# Supplementary Note: Sequence Variation in an Fv Against Ferrous Iron Transport Protein A

The target is ferrous iron transport protein A from a Clostridiaceae bacterium.

Target sequence: MEPLETKLTLSDIPNGKSAVITEVIAEDGMRRRLQDLGFIVGNNVDSLNTAAIGDLTAYRINGTVIAIRKDDTDNILVEEINV

Starting VH and VL sequences, each numbered sequentially along its own chain: VH: EVQLVESGGGLVQPGGSLRLSCAASGFTFSSYAMNWVRQAPGKGLEWVSYINRRGTSTYYADSVKGRFTISRDNAKNSLYLQMNSLRAEDTAVYYCARIYIDLSAPVDTNAFDYWGQGTLVTVSS VL: DIVMTQSPLSLPVTPGEPASISCRSSQSLNPEVWYLLIDWYLQKPGQSPQLLIYLASNRFSGVPDRFSGSGSGTDFTLKISRVEAEDVGVYYCMQSLTTFTFGQGTRLEIK

Backbone model:
């Protein structure tokens, strides 16, 4: 049994892998933007590709590709989807 | 009104050190990633360094790695560039620049929407 | 490292005529379904750079509609439909997919 379970963020999901959103803890303005983009509890998100600088990663959510910075994806809690 | 004001430029000998500051006002500084960009006299623009909004991720151009350190103090609305082991080729006007955030767009950008007026660093014997 | 090559490097234009500036990247900026990470800046004489176009084709706030950006893959273009005297300066493209890399600049002048 593991001593303490580490909370996963969307930032922790490798490119090519998927996750389910469990919580969004961003500030009011960014929280609304993320929710409008489909970052809602229970939604699936696919990590696609990361730019080498600026901490910017492309995600697929609700069939749409978006790009979000690590500072914001650190505030999106997830559970990894296994095979 | 968004304002970025660089300071700390001056004349310094090769091998010397200098610390640049960028004072931010008119926006929530802690919400923005920041950059330093330089321009040698009569030359084009060259990116120098990036820092994310929390100060936990930093990136440097190869030409300055190991000599320059970017940092920020969000409580003081200030961005810094510590420049050590300065060389003649570091002579330039140094700008601080803010990463653009378009809250209405489905993607974040790496564009620089506001730039300071710059501060001149001259490295000469 | 992605190299950005601008052409022409010098562009004399008659007022009221169109201008076109090309920027070519050494690698494609469309690796997948990404939005294009290329931006355009103008540096007027004696001034700091200012953002014109972001993500290849979006005009920044306050930029006149005579400015437009287009392109994909490795070839990108900034167009000015009717050049005005206030458009004089050096134009830079910048890619940000890998690092931040500027083109060499295109100096636009009234002839």
């Amino acid at each position: 049994m593991e001593p303490l379970e580490t909370k996963l963020t969307l930032s922790d999901i490798p490119n090519g892998k998927s996750a389910v959103i469990t919580e969004v803890i961003a500030e009011d303005g960014m929280r609304r933007r993320l929710q409008d983009l489909g970052f809602i509890v229970g939604n699936n998100v696919d990590s696609l590709n990361t730019a080498a600088i600026g901490d910017l990663t492309a995600y697929r959510i609700n069939g749409t590709v978006i790009a979000i910075r690590k500072d914001d994806t650190d505030n999106i809690l997830v559970e990894e989807i296994n095979v | 009104e968004v304002q970025l004001v660089e300071s700390g430029g001056g004349l310094v000998q090769p091998g010397g050190s200098l610390r640049l500051s960028c004072a931010a006002s008119g926006f929530t500084f802690s919400s923005y990633a920041m950059n330093w960009v330089r321009q040698a006299p009569g030359k084009g623009l060259e990116w120098v360094s990036y820092i994310n909004r929390r100060g936990t991720s930093t990136y440097y151009a190869d030409s300055v790695k190991g000599r320059f350190t970017i940092s920020r103090d969000n409580a003081k609305n200030s961005l810094y560039l510590q420049m050590n082991s300065l060389r003649a080729e570091d002579t330039a006007v140094y700008y601080c620049a803010r990463i653009y955030i378009d809250l209405s767009a489905p993607v974040d950008t790496n564009a620089f929407d506001y730039w300071g007026q710059g501060t001149l660093v001259t490295v000469s014997s | 490292d992605i190299v950005m090559t601008q052409s022409p490097l010098s562009l004399p234009v008659t007022p009221g005529e169109p201008a076109s500036i090309s920027c070519r990247s050494s690698q494609s900026l469309n690796p997948e379904v990404w939005y294009l990470l290329i931006d355009w800046y103008l540096q007027k004489p004696g001034q700091s750079p200012q953002l014109l176009i972001y993500l290849a084709s979006n005009r920044f706030s306050g930029v006149p509609d005579r400015f437009s950006g287009s392109g994909s893959g490795t070839d990108f273009t900034l167009k000015i439909s009717r050049v005005e005297a206030e458009d004089v300066g050096v134009y830079y493209c910048m890619q940000s997919l890998t690092t931040f890399t500027f083109g060499q600049g295109t100096r636009l002048e009234i002839k």

All structures and binding outcomes described here come from a structure prediction model; none has been measured in an assay.

## 1. VH D102E and P106W with VL T98I

The first variant combines D102E and P106W, both in CDR-H3 of VH, with T98I in CDR-L3 of VL. The predicted effect is neutral, so the starting design remains the working design. Before the change, VH Pro106 shares a backbone-to-backbone hydrogen bond with target Ala67. Trp106 gives this up and lies against target Met30, Arg33, Leu34, Leu37, Ile68 and Asp72. Nearby, VH Asp108 exchanges its salt bridge with target Arg33 for one with target Arg69. VH position 102 and VL position 98 have only marginal contact with the target in either version. The broad surface of Trp106 probably offsets the lost polar contacts, though the three mutations are not separated.

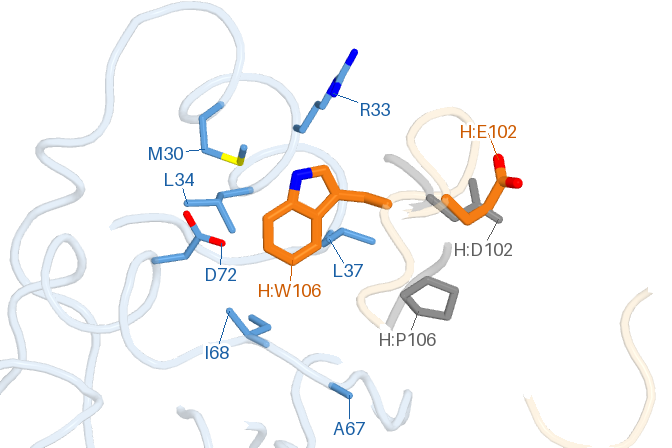
Close-up of VH P106W and D102E near target Met30, Arg33, Leu37 and Asp72, with the old side chains in gray, the new ones in orange and the target's residues in blue. In every panel, a dashed line is a polar contact in that particular model; the discussion ignores those that don't recur across predictions.

## 2. VH N52Y, V107A and D108K

Here N52Y in CDR-H2 joins V107A and D108K in CDR-H3, all in VH. The combination is predicted to be strongly harmful and is not carried forward. In the working design, Asn52 hydrogen-bonds to target Asp71 and packs against it, while Val107 rests on target Ala67. Asp108 forms a salt bridge with target Arg33, and its side chain hydrogen-bonds to the backbone of target Arg69. In the variant, the model cannot place any of the three new residues reliably, so their contacts cannot be read. One likely contributor is the reversed charge at position 108, which puts a lysine where the target presents arginines. The share of each mutation remains unknown.

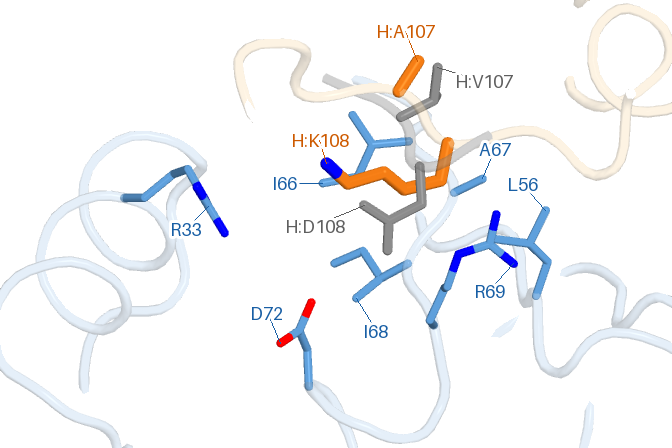
Close-up of VH D108K and V107A near target Arg33, Ala67, Arg69 and Asp72.

## 3. VH Y59R

This variant has a single mutation, Y59R, in CDR-H2 of VH. It is predicted to be harmless, with no gain to justify replacing the working design. Tyr59 packs on target Ile53 and Asp55 and also hydrogen-bonds to Asp55. Arg59 still packs on Ile53, and it meets Asp55 through a salt bridge instead. The positive charge suits the acidic partner, which probably makes up for the lost aromatic ring.

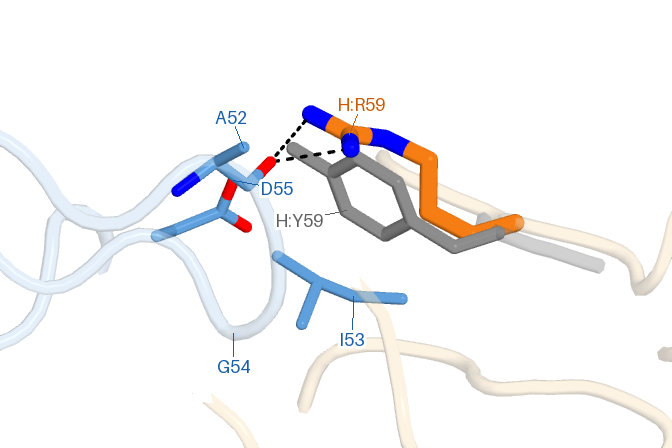
Close-up of VH Y59R near target Ile53 and Asp55.

## 4. VH V107L with VL L97G

V107L in CDR-H3 of VH is paired with L97G in CDR-L3 of VL. Predicted affinity is higher, and this variant becomes the working design. Val107 packs on target Ala67 alone, whereas Leu107 reaches both Ile66 and Ala67. On the other chain, Leu97 has a backbone-to-backbone hydrogen bond with target Ala52, and Gly97 keeps only slight contact there. VL Glu32 also comes to pack on target Leu48. The larger hydrophobic side chain at VH 107 is a plausible source of the gain, but the pair was not split, so the glycine may matter as well.

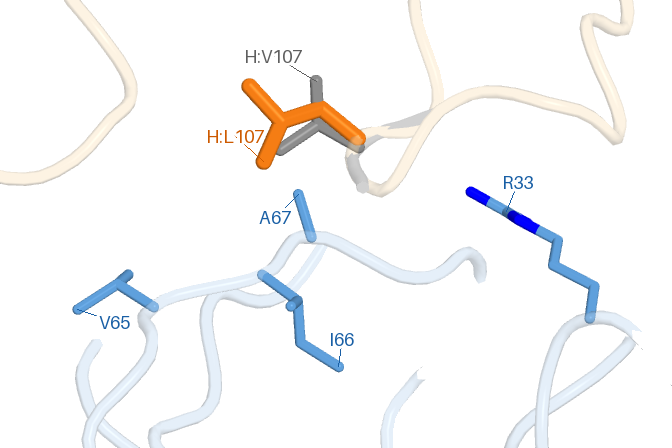
Close-up of VH V107L near target Ile66 and Ala67.

## 5. VH L103R and D108Y with VL S96A

Three mutations come together: L103R and D108Y in CDR-H3 of VH, and S96A in CDR-L3 of VL. The modelled interaction becomes far weaker, and the working design stays as it was. Leu103 packs on target Gly29 and Met30; Arg103 loses both and sits close to target Arg33, a residue of like charge. Tyr108 packs on target Leu56, Ile68 and Arg69 and hydrogen-bonds to Asp72, but the salt bridge from Asp108 to Arg33 is gone. VL position 96 has no steady target contact before or after. A fair inference is that this part of the target, rich in positive charge, tolerates poorly both an added arginine and a lost aspartate.

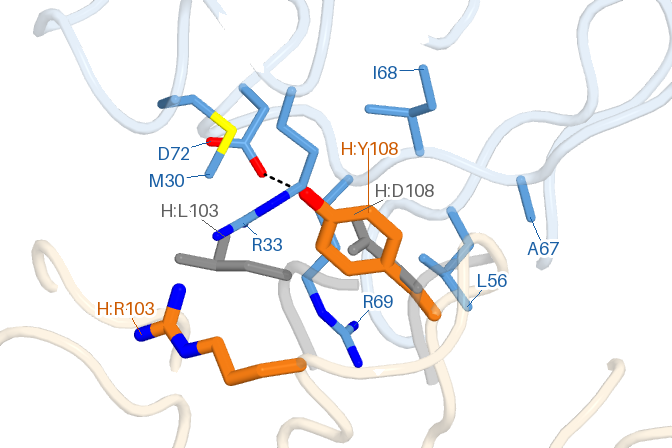
Close-up of VH D108Y and L103R near target Met30, Arg33, Arg69 and Asp72.

## 6. VH R53I and D102R with VL T98Y

R53I in CDR-H2 and D102R in CDR-H3 of VH are combined with T98Y in CDR-L3 of VL. The calculation strongly disfavors this variant, which is set aside. Arg53 is densely connected in the working design: it hydrogen-bonds to target Asp71 through both backbone and side chain, packs on it, and forms a salt bridge with target Asp72. Ile53 retains only the packing on Asp71. Position 102 has marginal contact with target Arg33 in both versions, and VL position 98 merely moves its backbone pairing from target Ile53 to Ala52. Losing a positive charge beside two aspartates is the likeliest problem, although the other mutations could contribute.

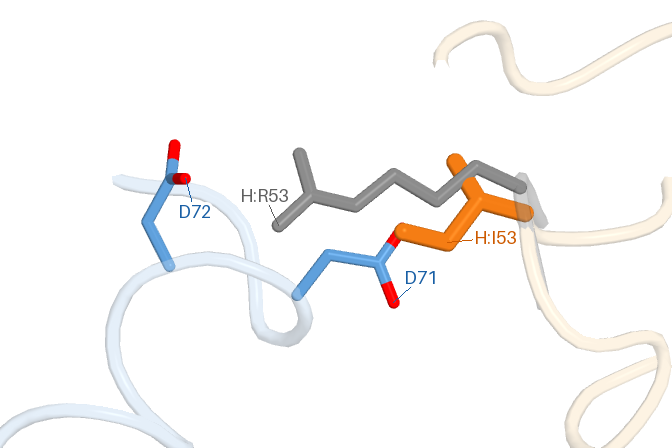
Close-up of VH R53I near target Asp71 and Asp72.

## 7. VH Y50R and D108T

This variant joins Y50R in CDR-H2 to D108T in CDR-H3, both in VH. Its predicted effect is strongly negative, and the working design is retained. Tyr50 hydrogen-bonds to target Arg69. Arg50 instead forms a salt bridge with target Asp55 while sitting near the like charge of Arg69. Thr108 packs on target Leu56 and Arg69 and hydrogen-bonds to the backbone of Ala67, but it cannot replace the salt bridge between Asp108 and target Arg33. Both mutations make the charge balance around the target's arginines less favorable, a probable reason for the drop, though not one that can be assigned to either mutation.

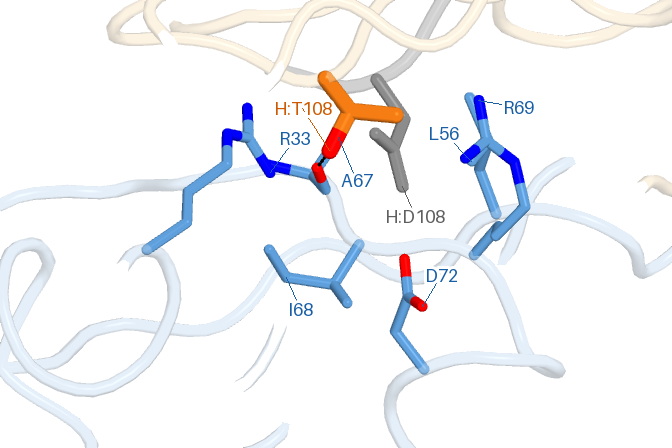
Close-up of VH D108T near target Arg33, Leu56, Ala67 and Arg69.

## 8. VH N52R and P106H

N52R in CDR-H2 and P106H in CDR-H3 both fall in VH. Predicted affinity is much lower, so neither mutation is kept. Asn52 hydrogen-bonds to target Asp71 and packs on it. Arg52 turns to target Asp55, forming a salt bridge, but also lies against Lys70, which carries the same charge. His106 packs on target Arg33 and Leu37 in place of the backbone pairing that Pro106 has with Ala67. Crowding of positive charge near Lys70 may explain part of the loss; the contribution of His106 is unresolved.

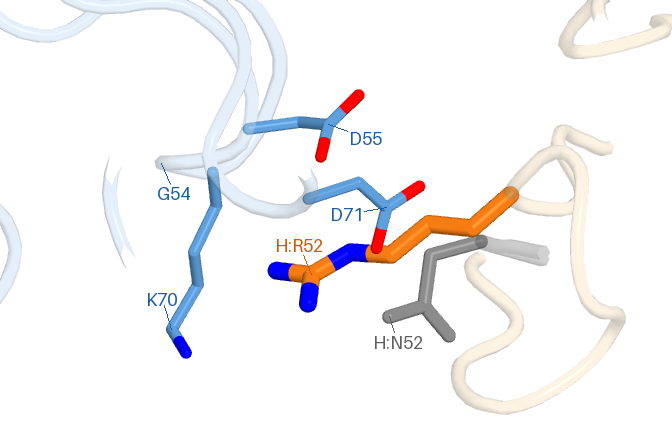
Close-up of VH N52R near target Asp55, Lys70 and Asp71.

## 9. VH Y50W

Y50W, in CDR-H2 of VH, is the only mutation here. The variant is predicted to be about equal to the working design, which does not change. Tyr50 hydrogen-bonds to target Arg69. Trp50 drops that bond and packs on target Gly54 and Asp55. The larger aromatic surface probably compensates for the missing hydrogen bond.

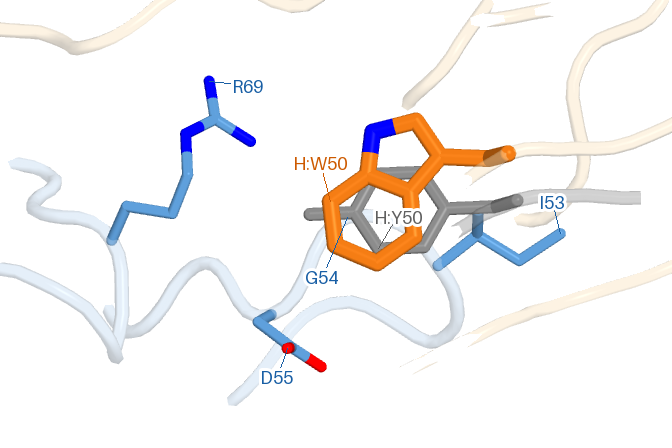
Close-up of VH Y50W near target Gly54, Asp55 and Arg69.

## 10. VH D108M with VL E32W

D108M in CDR-H3 of VH is combined with E32W in CDR-L1 of VL. This pair is predicted to be harmful, and the working design is unchanged. Met108 packs on target Met30, Ile68, Arg69 and Asp72 and keeps the backbone pairing with Ala67, yet the salt bridge to Arg33 disappears. In VL, Glu32 packs on target Leu48 and hydrogen-bonds to Asn49; Trp32 packs on both. Added hydrophobic contact at VH 108 apparently does not repay the lost negative charge, if that mutation is the main cause.

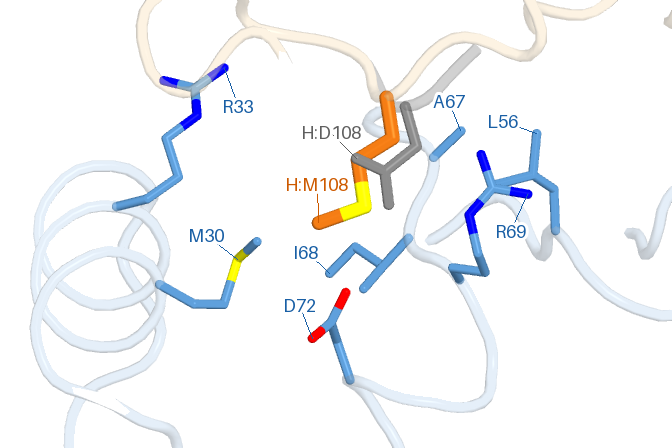
Close-up of VH D108M near target Met30, Arg33, Ile68 and Arg69.

## 11. VH L107T

The single mutation L107T returns to CDR-H3 of VH. It is favored by the calculation and enters the working design. Leu107 packs on target Ile66 and Ala67. Thr107 exchanges that packing for hydrogen bonds, one from its backbone to target Arg33 and one from its side chain to the backbone of Ala67. VH Leu103 also gains packing and a backbone hydrogen bond with Arg33, while VL Val33 now packs on Ile66. Some contacts are lost, including the packing of VH Asp108 on target Leu56. A small side chain able to hydrogen-bond seems to suit this backbone-lined spot better than a purely hydrophobic one.

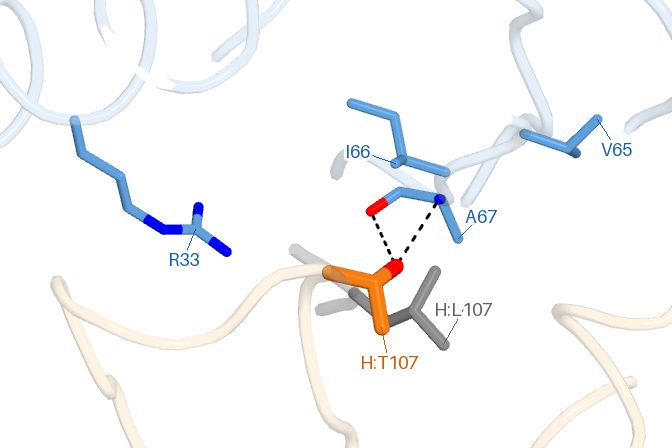
Close-up of VH L107T near target Arg33, Ile66 and Ala67.

## 12. VH R54K with VL Y35S and I38F

R54K in CDR-H2 of VH accompanies two VL framework mutations, Y35S and I38F. The predicted effect is positive, and all three are carried forward. Arg54 forms salt bridges with target Asp71 and Asp74 while sitting close to the like charge of Lys70. Lys54 keeps only the bridge to Asp74, and the close approach to Lys70 is no longer seen. Neither VL position has steady target contact before or after, although neighboring VL Trp34 gains packing on target Thr50. Relief of repulsion at Lys70 may help, but the contacts do not show which mutation is responsible.

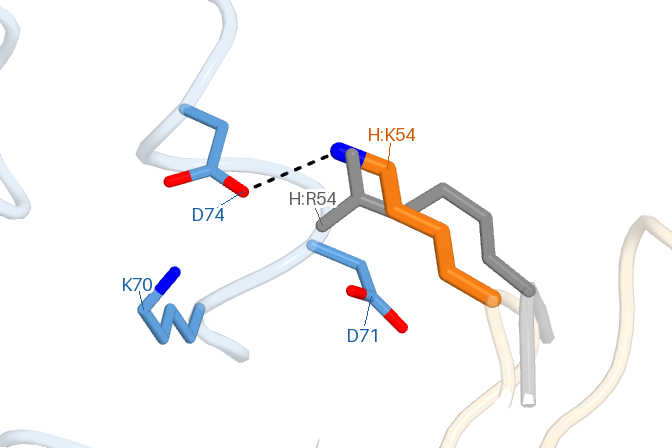
Close-up of VH R54K near target Lys70, Asp71 and Asp74.

## 13. VH N52S and N110F

N52S in CDR-H2 and N110F in CDR-H3 are both VH mutations. Together they are predicted to be strongly harmful, and the working design stands. Asn52 loses its hydrogen bond and packing with target Asp71 when it becomes Ser52, which has only faint contact with Asp55 and Asp71. Asn110 hydrogen-bonds to target Arg69; Phe110 packs on Arg69 and Leu56 instead. VH Tyr50 and Lys54 also lose polar contacts. The loss of polar side chains from a charged surface is a reasonable explanation, with the two effects unseparated.

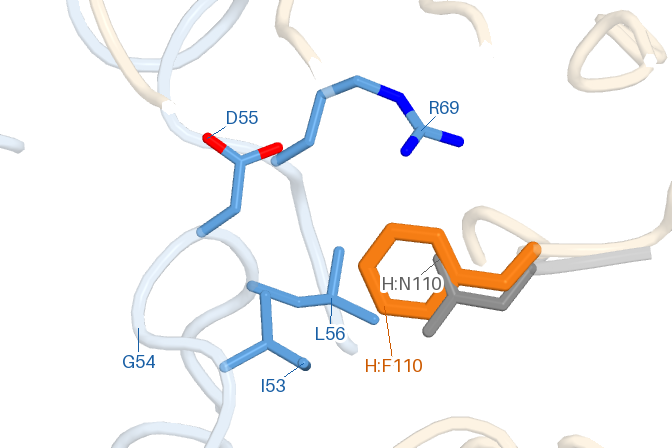
Close-up of VH N110F near target Leu56 and Arg69.

## 14. VH S57T

S57T is a lone mutation in CDR-H2 of VH. It is predicted to be neutral and is not adopted. Ser57 hydrogen-bonds to target Asp55, while Thr57 has only slight contact with it. VH Tyr50 also loses its hydrogen bond to the backbone of target Gly54. These losses alone would suggest a weaker modelled interaction, so the contacts do not explain the unchanged outcome.

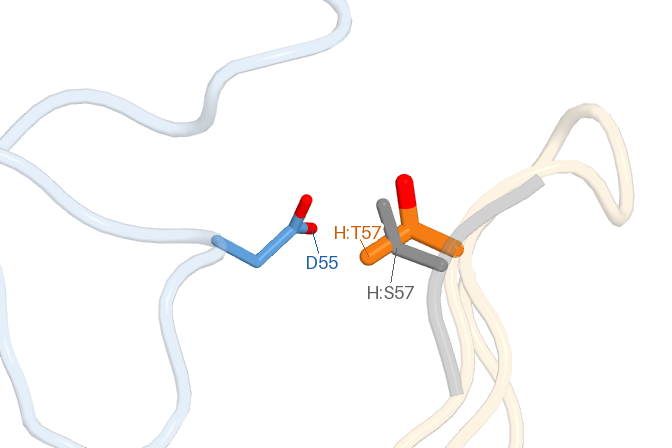
Close-up of VH S57T near target Asp55.

## 15. VH R53K

R53K, in CDR-H2 of VH, stands alone. The calculation finds it harmless, and the working design remains in place. Arg53 makes hydrogen bonds and salt bridges at target Asp71 and Asp72; Lys53 shows only packing on Asp71. Lysine does preserve the positive charge near these two aspartates, which may be why the predicted outcome holds despite the thinner contacts.

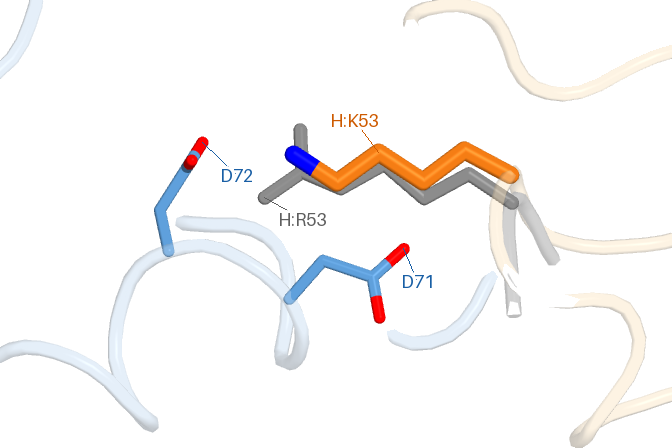
Close-up of VH R53K near target Asp71 and Asp72.

## The final design

The best design overall is the working design set by variant 12. It differs from the start by R54K and V107T in VH and by Y35S, I38F and L97G in VL, and its predicted affinity is far higher than the starting design's.

Final VH and VL sequences: VH: EVQLVESGGGLVQPGGSLRLSCAASGFTFSSYAMNWVRQAPGKGLEWVSYINRKGTSTYYADSVKGRFTISRDNAKNSLYLQMNSLRAEDTAVYYCARIYIDLSAPTDTNAFDYWGQGTLVTVSS VL: DIVMTQSPLSLPVTPGEPASISCRSSQSLNPEVWSLLFDWYLQKPGQSPQLLIYLASNRFSGVPDRFSGSGSGTDFTLKISRVEAEDVGVYYCMQSGTTFTFGQGTRLEIK

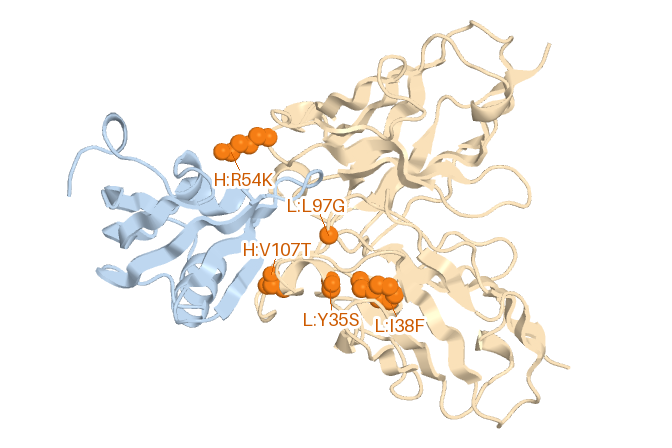
The whole final complex, with the target in pale blue, the binder in pale orange and the side chains that differ from the start as orange spheres.

## What this target wants from a binder

The predictions favor a VH that matches the target's charges. Around target Arg33 and Arg69, they favor aspartate at VH 108: lysine, tyrosine, threonine and methionine all accompany losses, though always alongside other mutations. Facing target Asp71 and Asp72, a positive side chain at VH 53 looks suitable, since lysine is tolerated alone and isoleucine appears only in a poor combination. Asparagine at VH 52 is the safest choice, as all three of its replacements occur in strongly disfavored variants, again never alone.

At VH 107, threonine is favored over leucine in a direct comparison, which points to a small polar side chain beside target Ala67. Aromatic residues fit at VH 50, where tyrosine and tryptophan score alike, while arginine appears only in a losing pair. VH 59 accepts tyrosine or arginine against target Asp55, and VH 57 accepts serine or threonine. A hydrophobic residue at VH 103 is the cautious choice near target Arg33, and asparagine at VH 110 is best kept, though neither position is tested in isolation.

In VL, Trp34 covers a broad stretch of the target from Asn49 to Ala67 and is worth preserving, although this rests on modelled contacts rather than on a mutation. Glycine at VL 97 and the framework pair Ser35 and Phe38 belong to favored combinations, but their own value is unproven. Above all, the predictions advise against placing extra positive charge near target Arg33, Arg69 or Lys70, and against giving up polar or charged partners merely to gain hydrophobic surface.